# A minibinder for the DRBM domain of rice Dicer homolog 4

The starting design is an 89-residue minibinder set against the DRBM domain of endoribonuclease Dicer homolog 4 from Oryza sativa subsp. japonica. All structures and binding effects described here are computed predictions, not experimental results.

Target sequence: TARSFLFELCAANYWKPPEFKLCKEEGPSHLRKFTYKVVVEIKGASATLLECHSDGKLQKKAAQEHAAQGALWCLKQ

Starting design: GPRRIPVYIRPASPDAEEPVLVIPGRPVPNGPPDEYWLIIIPIEGISKDELIRLVSKELGVEFDSEEEVTEEQIKKILRVVRRVIEGKQ

Predicted starting complex, target first:
């Protein structure tokens, strides 16, 4: 999964584990959407934070996965 | 033509010299067309004005704190940010 790969990437680079937080949930209970953010602390000449927010997803795991995909996209550039 | 997405280089706070790069969503190149991210990168060790100068140089056009740019230009901006983080300016 992208979430699992992001954890492995951070460990391989000797960064802290990525931090996932629920930002928002909205909609009726049978169509509830969740938005997560992930924060990655990148070590370099100074510490820099990469924060990526997911789209609204019907499952918390899908929102975490989407946020991780965005963070990985940024890190691969 | 290629899709254009707004990108912002703003002060981290109203009085800060340090910039934050904000990309308020974009489609992924090979993903579903409705996928949307919000990307926020506070950048230490550089002023907003200096980052704007470096980004403008990299893109070969004037970047004025807020511009609509292509995906390829976003990749170039992110490469500038990587070099700043790594101390390779």
């Amino acid at each position: 999964t992208a979430r699992s790969f992001l954890f492995e990437l951070c460990a391989a680079n000797y960064w802290k584990p990525p931090e996932f937080k629920l930002c928002k949930e909205e909609g009726p209970s049978h169509l509830r959407k969740f938005t997560y953010k992930v924060v990655v602390e990148i070590k370099g000449a100074s510490a820099t934070l990469l924060e990526c927010h997911s789209d609204g997803k019907l499952q918390k795991k899908a929102a975490q996965e989407h946020a991780a995909q965005g963070a990985l996209w940024c890190l691969k550039q | 033509g290629p899709r254009r997405i707004p990108v912002y280089i703003r002060p981290a706070s109203p009085d800060a010299e340090e910039p934050v790069l904000v990309i308020p969503g974009r489609p992924v190149p090979n993903g579903p067309p409705d996928e949307y991210w919000l990307i926020i990168i506070p950048i230490e060790g550089i002023s907003k004005d200096e980052l704007i100068r470096l980004v403008s140089k990299e893109l070969g056009v004037e970047f004025d704190s807020e511009e609509e740019v292509t995906e390829e230009q976003i990749k170039k901006i992110l490469r500038v940010v990587r070099r700043v983080i790594e101390g390779k300016q």

The binder lays its third strand alongside a target strand, with backbone hydrogen bonds from binder L38 and I40 to target H53 and E51. From the preceding loop, binder W37 reaches the target helix that carries H66, G70 and W73. The binder's second helix rests I74, K75 and L78 against target W73, and further along, binder I85 meets target A45 and T48.

## Step 1: W37V

Binder W37 lies against target C52, H66, Q69, G70 and W73, and hydrogen-bonds to H66, including its backbone. The predicted effect of W37V on binding is strongly detrimental, and the starting design remains the running best.

Valine still touches target C52, H66 and G70, but loses Q69, W73 and the hydrogen bonds. Binder I39 picks up contact with W73. A small aliphatic group probably cannot replace an indole, which offers both a broad face and a hydrogen-bond donor.

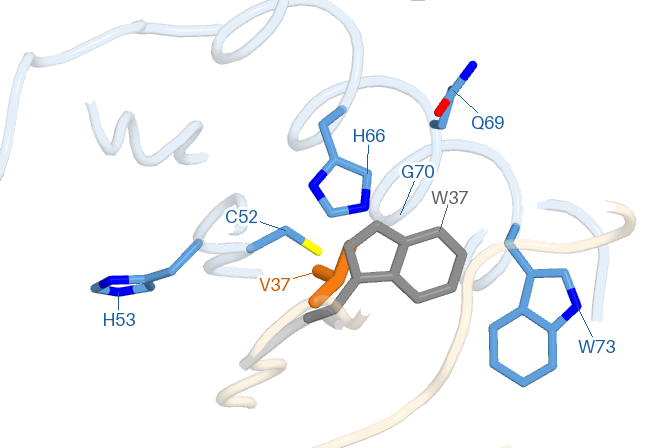
W37V amid target C52, H53, H66, Q69, G70 and W73, with the old side chain gray, the new one orange and the target's residues blue. Only one of the repeated predictions is pictured each time, with dashes for its possible hydrogen bonds; the text counts only contacts that most of the models share.

## Step 2: E71L

E71, in the binder's second helix, only grazes target W73. Computed against the running best, E71L comes out flat for binding and is not kept.

Leucine does settle against W73. Other binder residues already cover that ring, so further nonpolar contact from this position may add little.

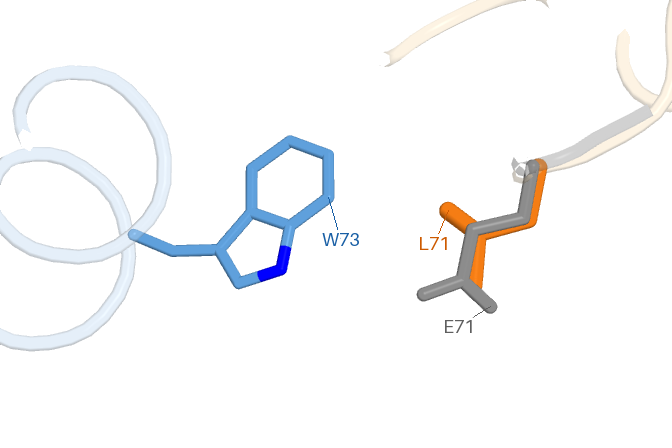
E71L beside target W73.

## Step 3: I41F

I41, in the binder's third strand, rests on target L50. I41F is a predicted loss for binding and is discarded.

Phenylalanine touches target T48 as well as L50, but neighboring binder I40 loses its packing against target E51. The bulkier ring may disturb the fit between the paired strands.

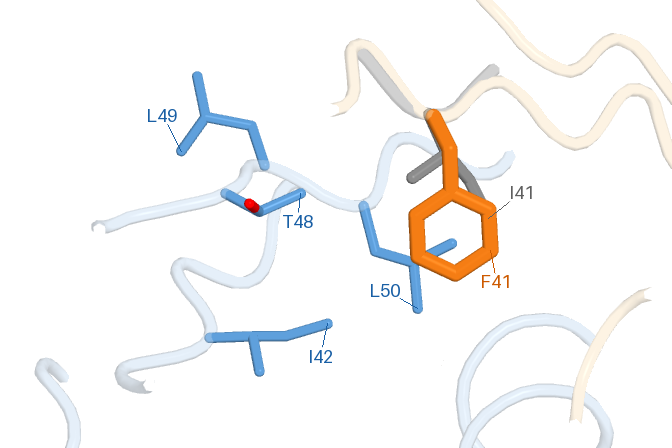
I41F with target I42, T48, L49 and L50.

## Step 4: E35D/I85T

Binder loop residue E35 makes only glancing contact with target D55, K57 and H66. Binder I85 leans on target T48 and shares a backbone hydrogen bond with A45. The modelled effect of E35D/I85T on binding is favorable, and the double mutant becomes the running best.

D35 forms a salt bridge with target K57 and both touches and hydrogen-bonds to H66, despite lying near the like charge of D55. T85 adds a hydrogen bond to target T48 and a backbone bond to S46. Backbone bonds also appear from binder P42 and E44 to target L49 and A47. Better-placed polar groups plausibly help, but this step cannot divide the credit between the mutations.

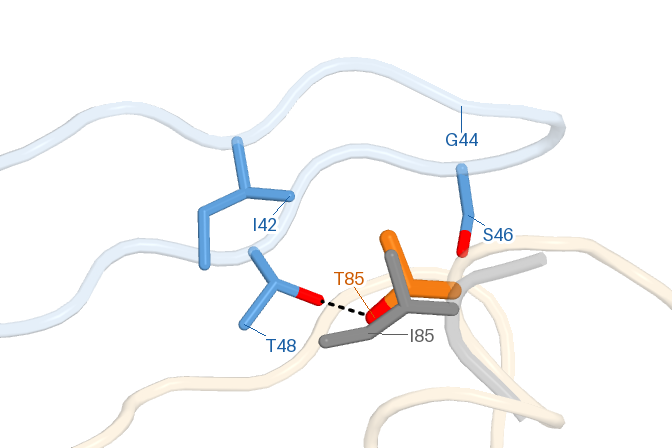
I85T with target I42, G44, S46 and T48.

## Step 5: I40T

Binder I40 pairs with target E51 through its backbone. Set against the running best, I40T is computed to be strongly negative for binding and is dropped.

Threonine keeps that pairing and adds a hydrogen bond to E51, while binder I39 gains contact with target C52. However, binder P42 and E44 lose their backbone bonds to target L49, S46 and A47. A polar side chain here seems to loosen the far end of the strand pairing, a cost the new bond does not repay.

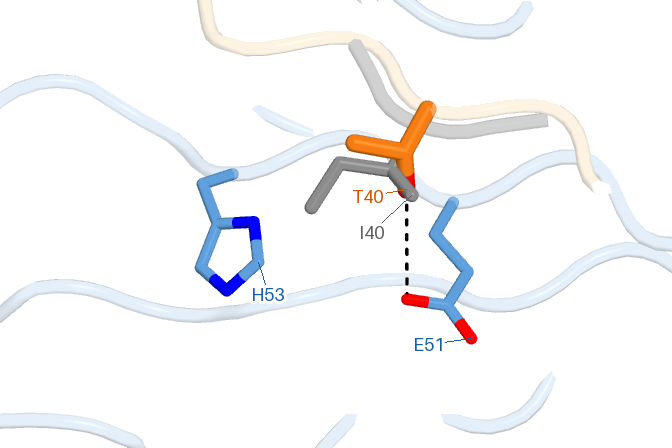
I40T next to target E51 and H53.

## Step 6: D35Y

Binder D35 engages target K57 and H66, close to D55. D35Y is a loss for predicted binding, so aspartate stays.

Tyrosine finds no stable contact with the target. The likely cost is the missing salt bridge and hydrogen bond, which a short carboxylate is well placed to make.

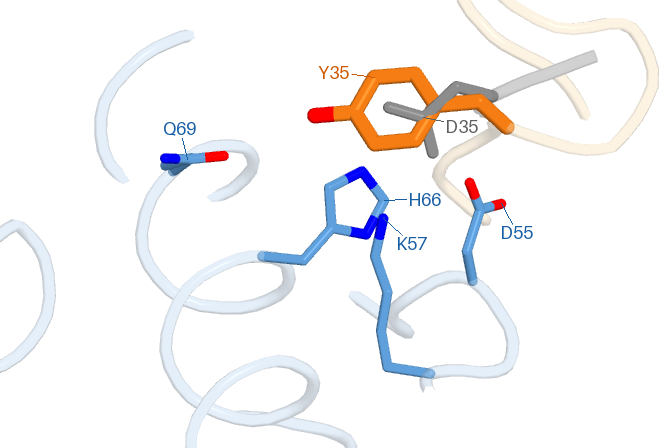
D35Y with target D55, K57, H66 and Q69.

## Step 7: I41V

Binder I41 still sits against target L50. The expected effect of I41V on binding is neutral, and isoleucine is retained.

Valine merely brushes target T48, L49 and L50. Taken with I41F, this suggests that the position tolerates a slightly smaller branched side chain more readily than a large ring.

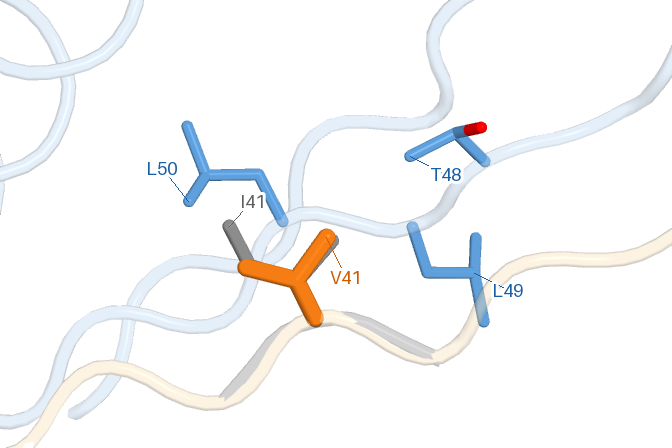
I41V with target T48, L49 and L50.

## Step 8: I39L

I39, in the binder's third strand, contacts target C74. Compared with the running best, I39L gives a negative computed outcome for binding and is set aside.

Leucine touches target C52 in place of C74. Since the two side chains are equal in size, shape probably matters: isoleucine's branch near the backbone suits a strand and may direct it toward the target helix.

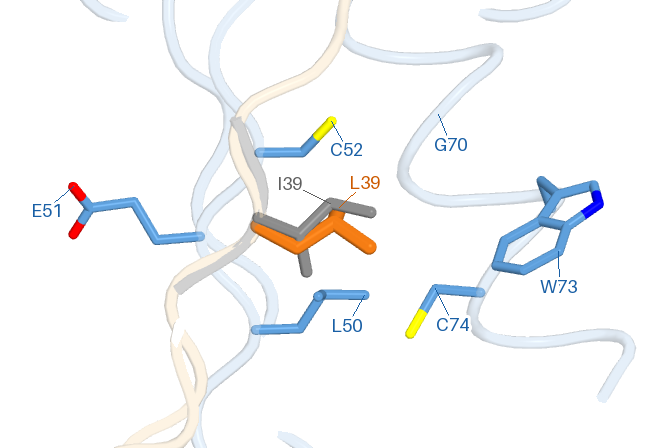
I39L among target L50, E51, C52, G70, W73 and C74.

## Step 9: E44Q

Binder loop residue E44 touches target A47 and makes hydrogen bonds involving the backbone with S46 and A47. E44Q is predicted to be binding-neutral and is not carried forward.

Glutamine keeps the bonds and gives up the packing on A47. The negative charge therefore appears dispensable when a similar polar side chain takes its place.

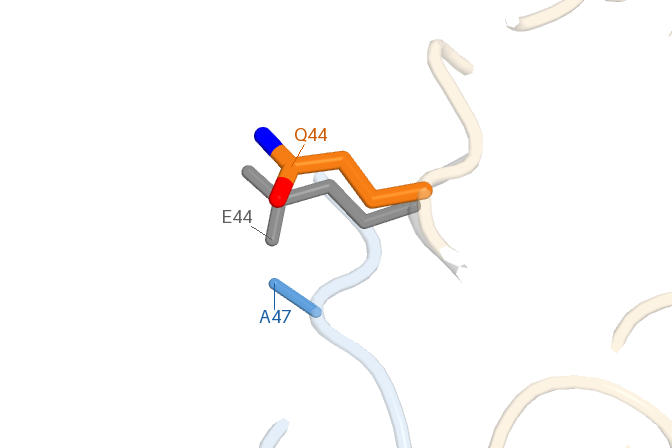
E44Q beside target A47.

## Step 10: T85Y

Binder T85 touches and hydrogen-bonds to target T48, and its backbone bonds to A45 and S46. The computed effect of T85Y on binding is neutral, leaving the running best unchanged.

Tyrosine lies against target I42 and T48 and keeps only the A45 bond. Added nonpolar contact may offset the lost hydrogen bonds at a site with room for a ring.

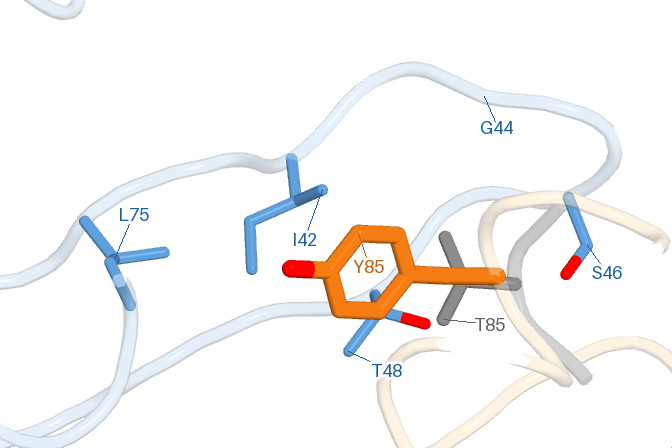
T85Y with target I42, G44, S46, T48 and L75.

## Step 11: P42R

P42, in the binder's third strand, rests on target L49 and shares a backbone hydrogen bond with it. Computed against the running best, P42R is positive for binding and is carried forward.

Arginine keeps the backbone bond, loses the packing and forms no salt bridge with the target, so the contacts do not explain the gain. One possibility is that the strand is more regular without proline's constrained ring.

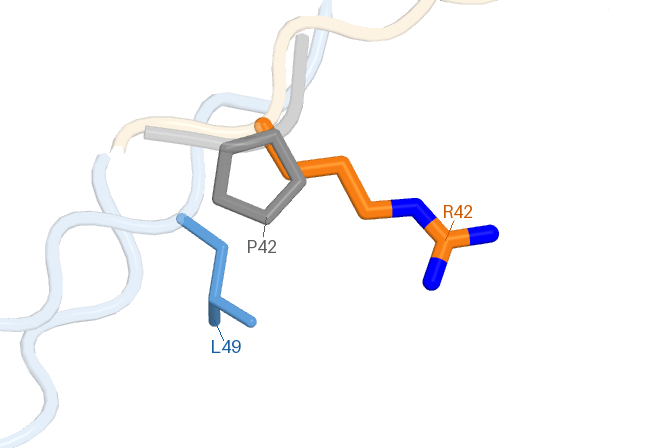
P42R beside target L49.

## Step 12: D34S/E44L

Binder D34 just skims target D55, while binder E44 holds to target S46 and A47. D34S/E44L is a large predicted loss for binding, and neither mutation is kept.

The binder shifts on the target, and neither new residue keeps a steady contact. Binder D35 also loses its salt bridge to target K57 and its hydrogen bond to H66. Attachments at both ends of the strand thus give way, probably explaining the loss, though neither mutation can be singled out.

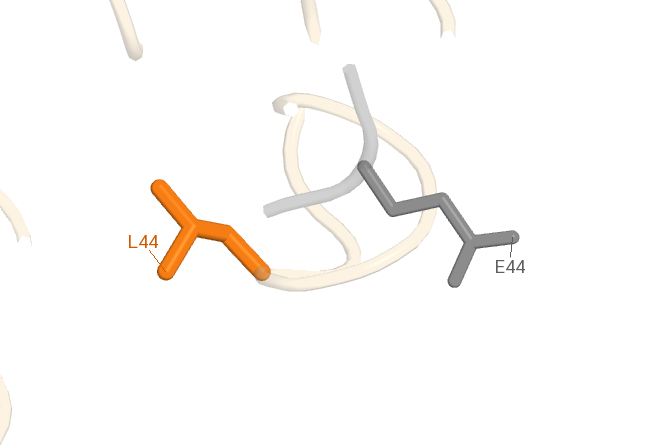
E44L, with the old binder laid onto the new pose and no target residue near enough to be drawn.

## Step 13: Y36P

In the running best, binder loop residue Y36 only lightly meets target H53, S54, D55 and H66. The modelled effect of Y36P on binding is neutral, and tyrosine remains.

Proline nestles against target D55. The aromatic ring apparently contributes little that this small contact cannot replace.

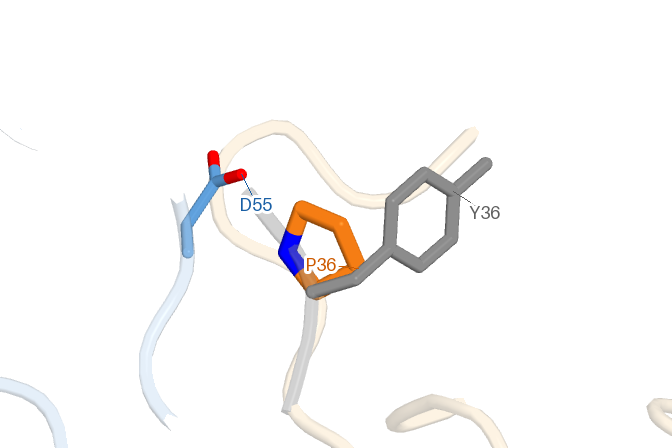
Y36P next to target D55.

## Step 14: T85I

Binder T85 contacts target T48 and hydrogen-bonds to A45, S46 and T48. T85I restores the starting residue, and its computed outcome against the running best is flat for binding, so threonine stays.

Isoleucine touches target I42 and T48 and keeps the backbone bonds, while binder P29 gains contact with target W73. The threonine hydroxyl seems unnecessary. This points to E35D as the likelier source of the gain in step 4, although the binder has since acquired R42.

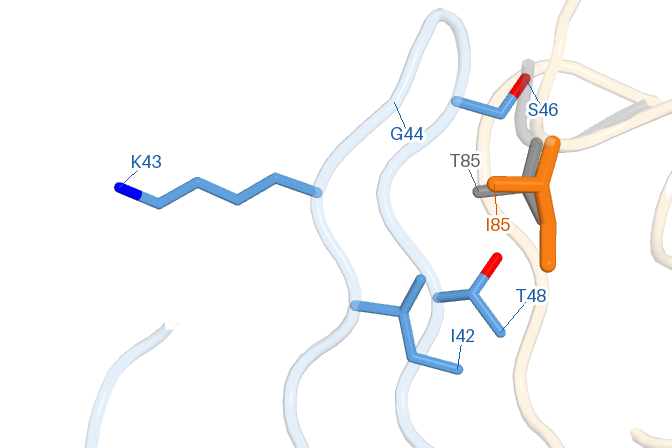
T85I with target I42, K43, G44, S46 and T48.

## Step 15: R26L

Binder loop residue R26 touches target W73 in the starting design but has no lasting target contact in the running best. R26L is a predicted gain for binding and joins the running best.

Leucine lies against target W73, as does binder P29, while binder I39 and R42 gain contact with target C52 and L49. A compact nonpolar side chain probably suits the indole better than a flexible charged one. Given the flat result for E71L, where that contact comes from seems to matter.

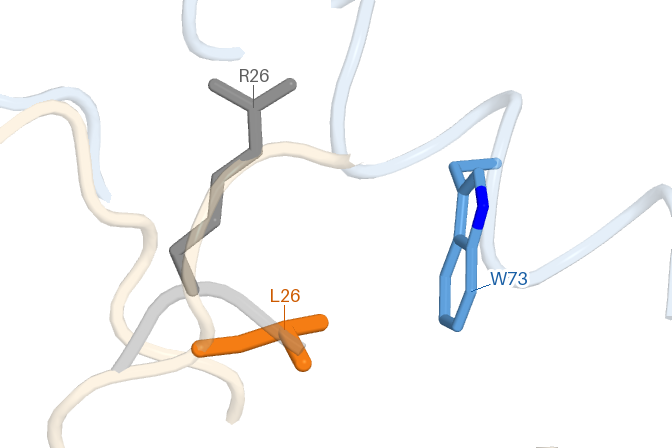
R26L beside target W73.

## Step 16: I40V

Binder I40 pairs with the backbone of target E51 and also leans against that residue. The expected effect of I40V on binding is neutral, and the mutation is not adopted.

Valine keeps the backbone bond, though the packing on E51 is lost, as is that of binder R42 on target L49. Valine and threonine are nearly the same shape, so the large predicted loss with I40T more likely reflects polarity than size.

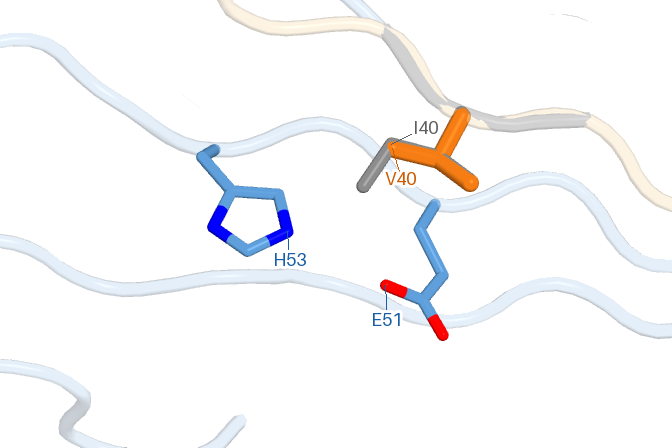
I40V next to target E51 and H53.

## The resulting design

The best design overall carries R26L/E35D/P42R/I85T. It is predicted to bind far better than the starting design, with a confidently modelled interface.

Final sequence: GPRRIPVYIRPASPDAEEPVLVIPGLPVPNGPPDDYWLIIIRIEGISKDELIRLVSKELGVEFDSEEEVTEEQIKKILRVVRRVTEGKQ

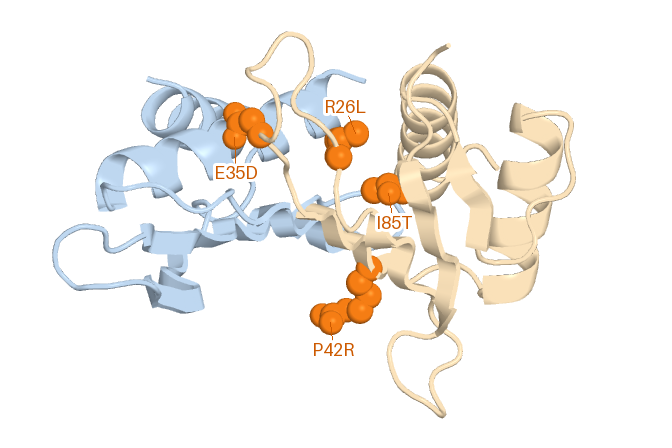
The whole final complex, with the target pale blue, the binder pale orange and the side chains that differ from the start shown as orange spheres.

## What this target wants from a binder

The predictions favor a binder strand paired with target L49, E51 and H53, with nonpolar side chains covering the neighboring helix. On the binder, they favor tryptophan at 37 to span target C52, H66, Q69, G70 and W73, and aspartate at 35 to engage K57 and H66. Along the binder strand, they favor isoleucine at 39, isoleucine or valine at 40 and 41, and arginine over proline at 42. Leucine at 26 completes the cover of target W73 alongside binder I74, K75 and L78, which are present throughout but untested.

Binder positions 36, 71 and 85 accept the alternatives tried, and 44 accepts either glutamate or glutamine. The predictions argue against shrinking binder W37, placing an aromatic ring at 35 or 41, using leucine at 39 or threonine at 40, and combining D34S with E44L.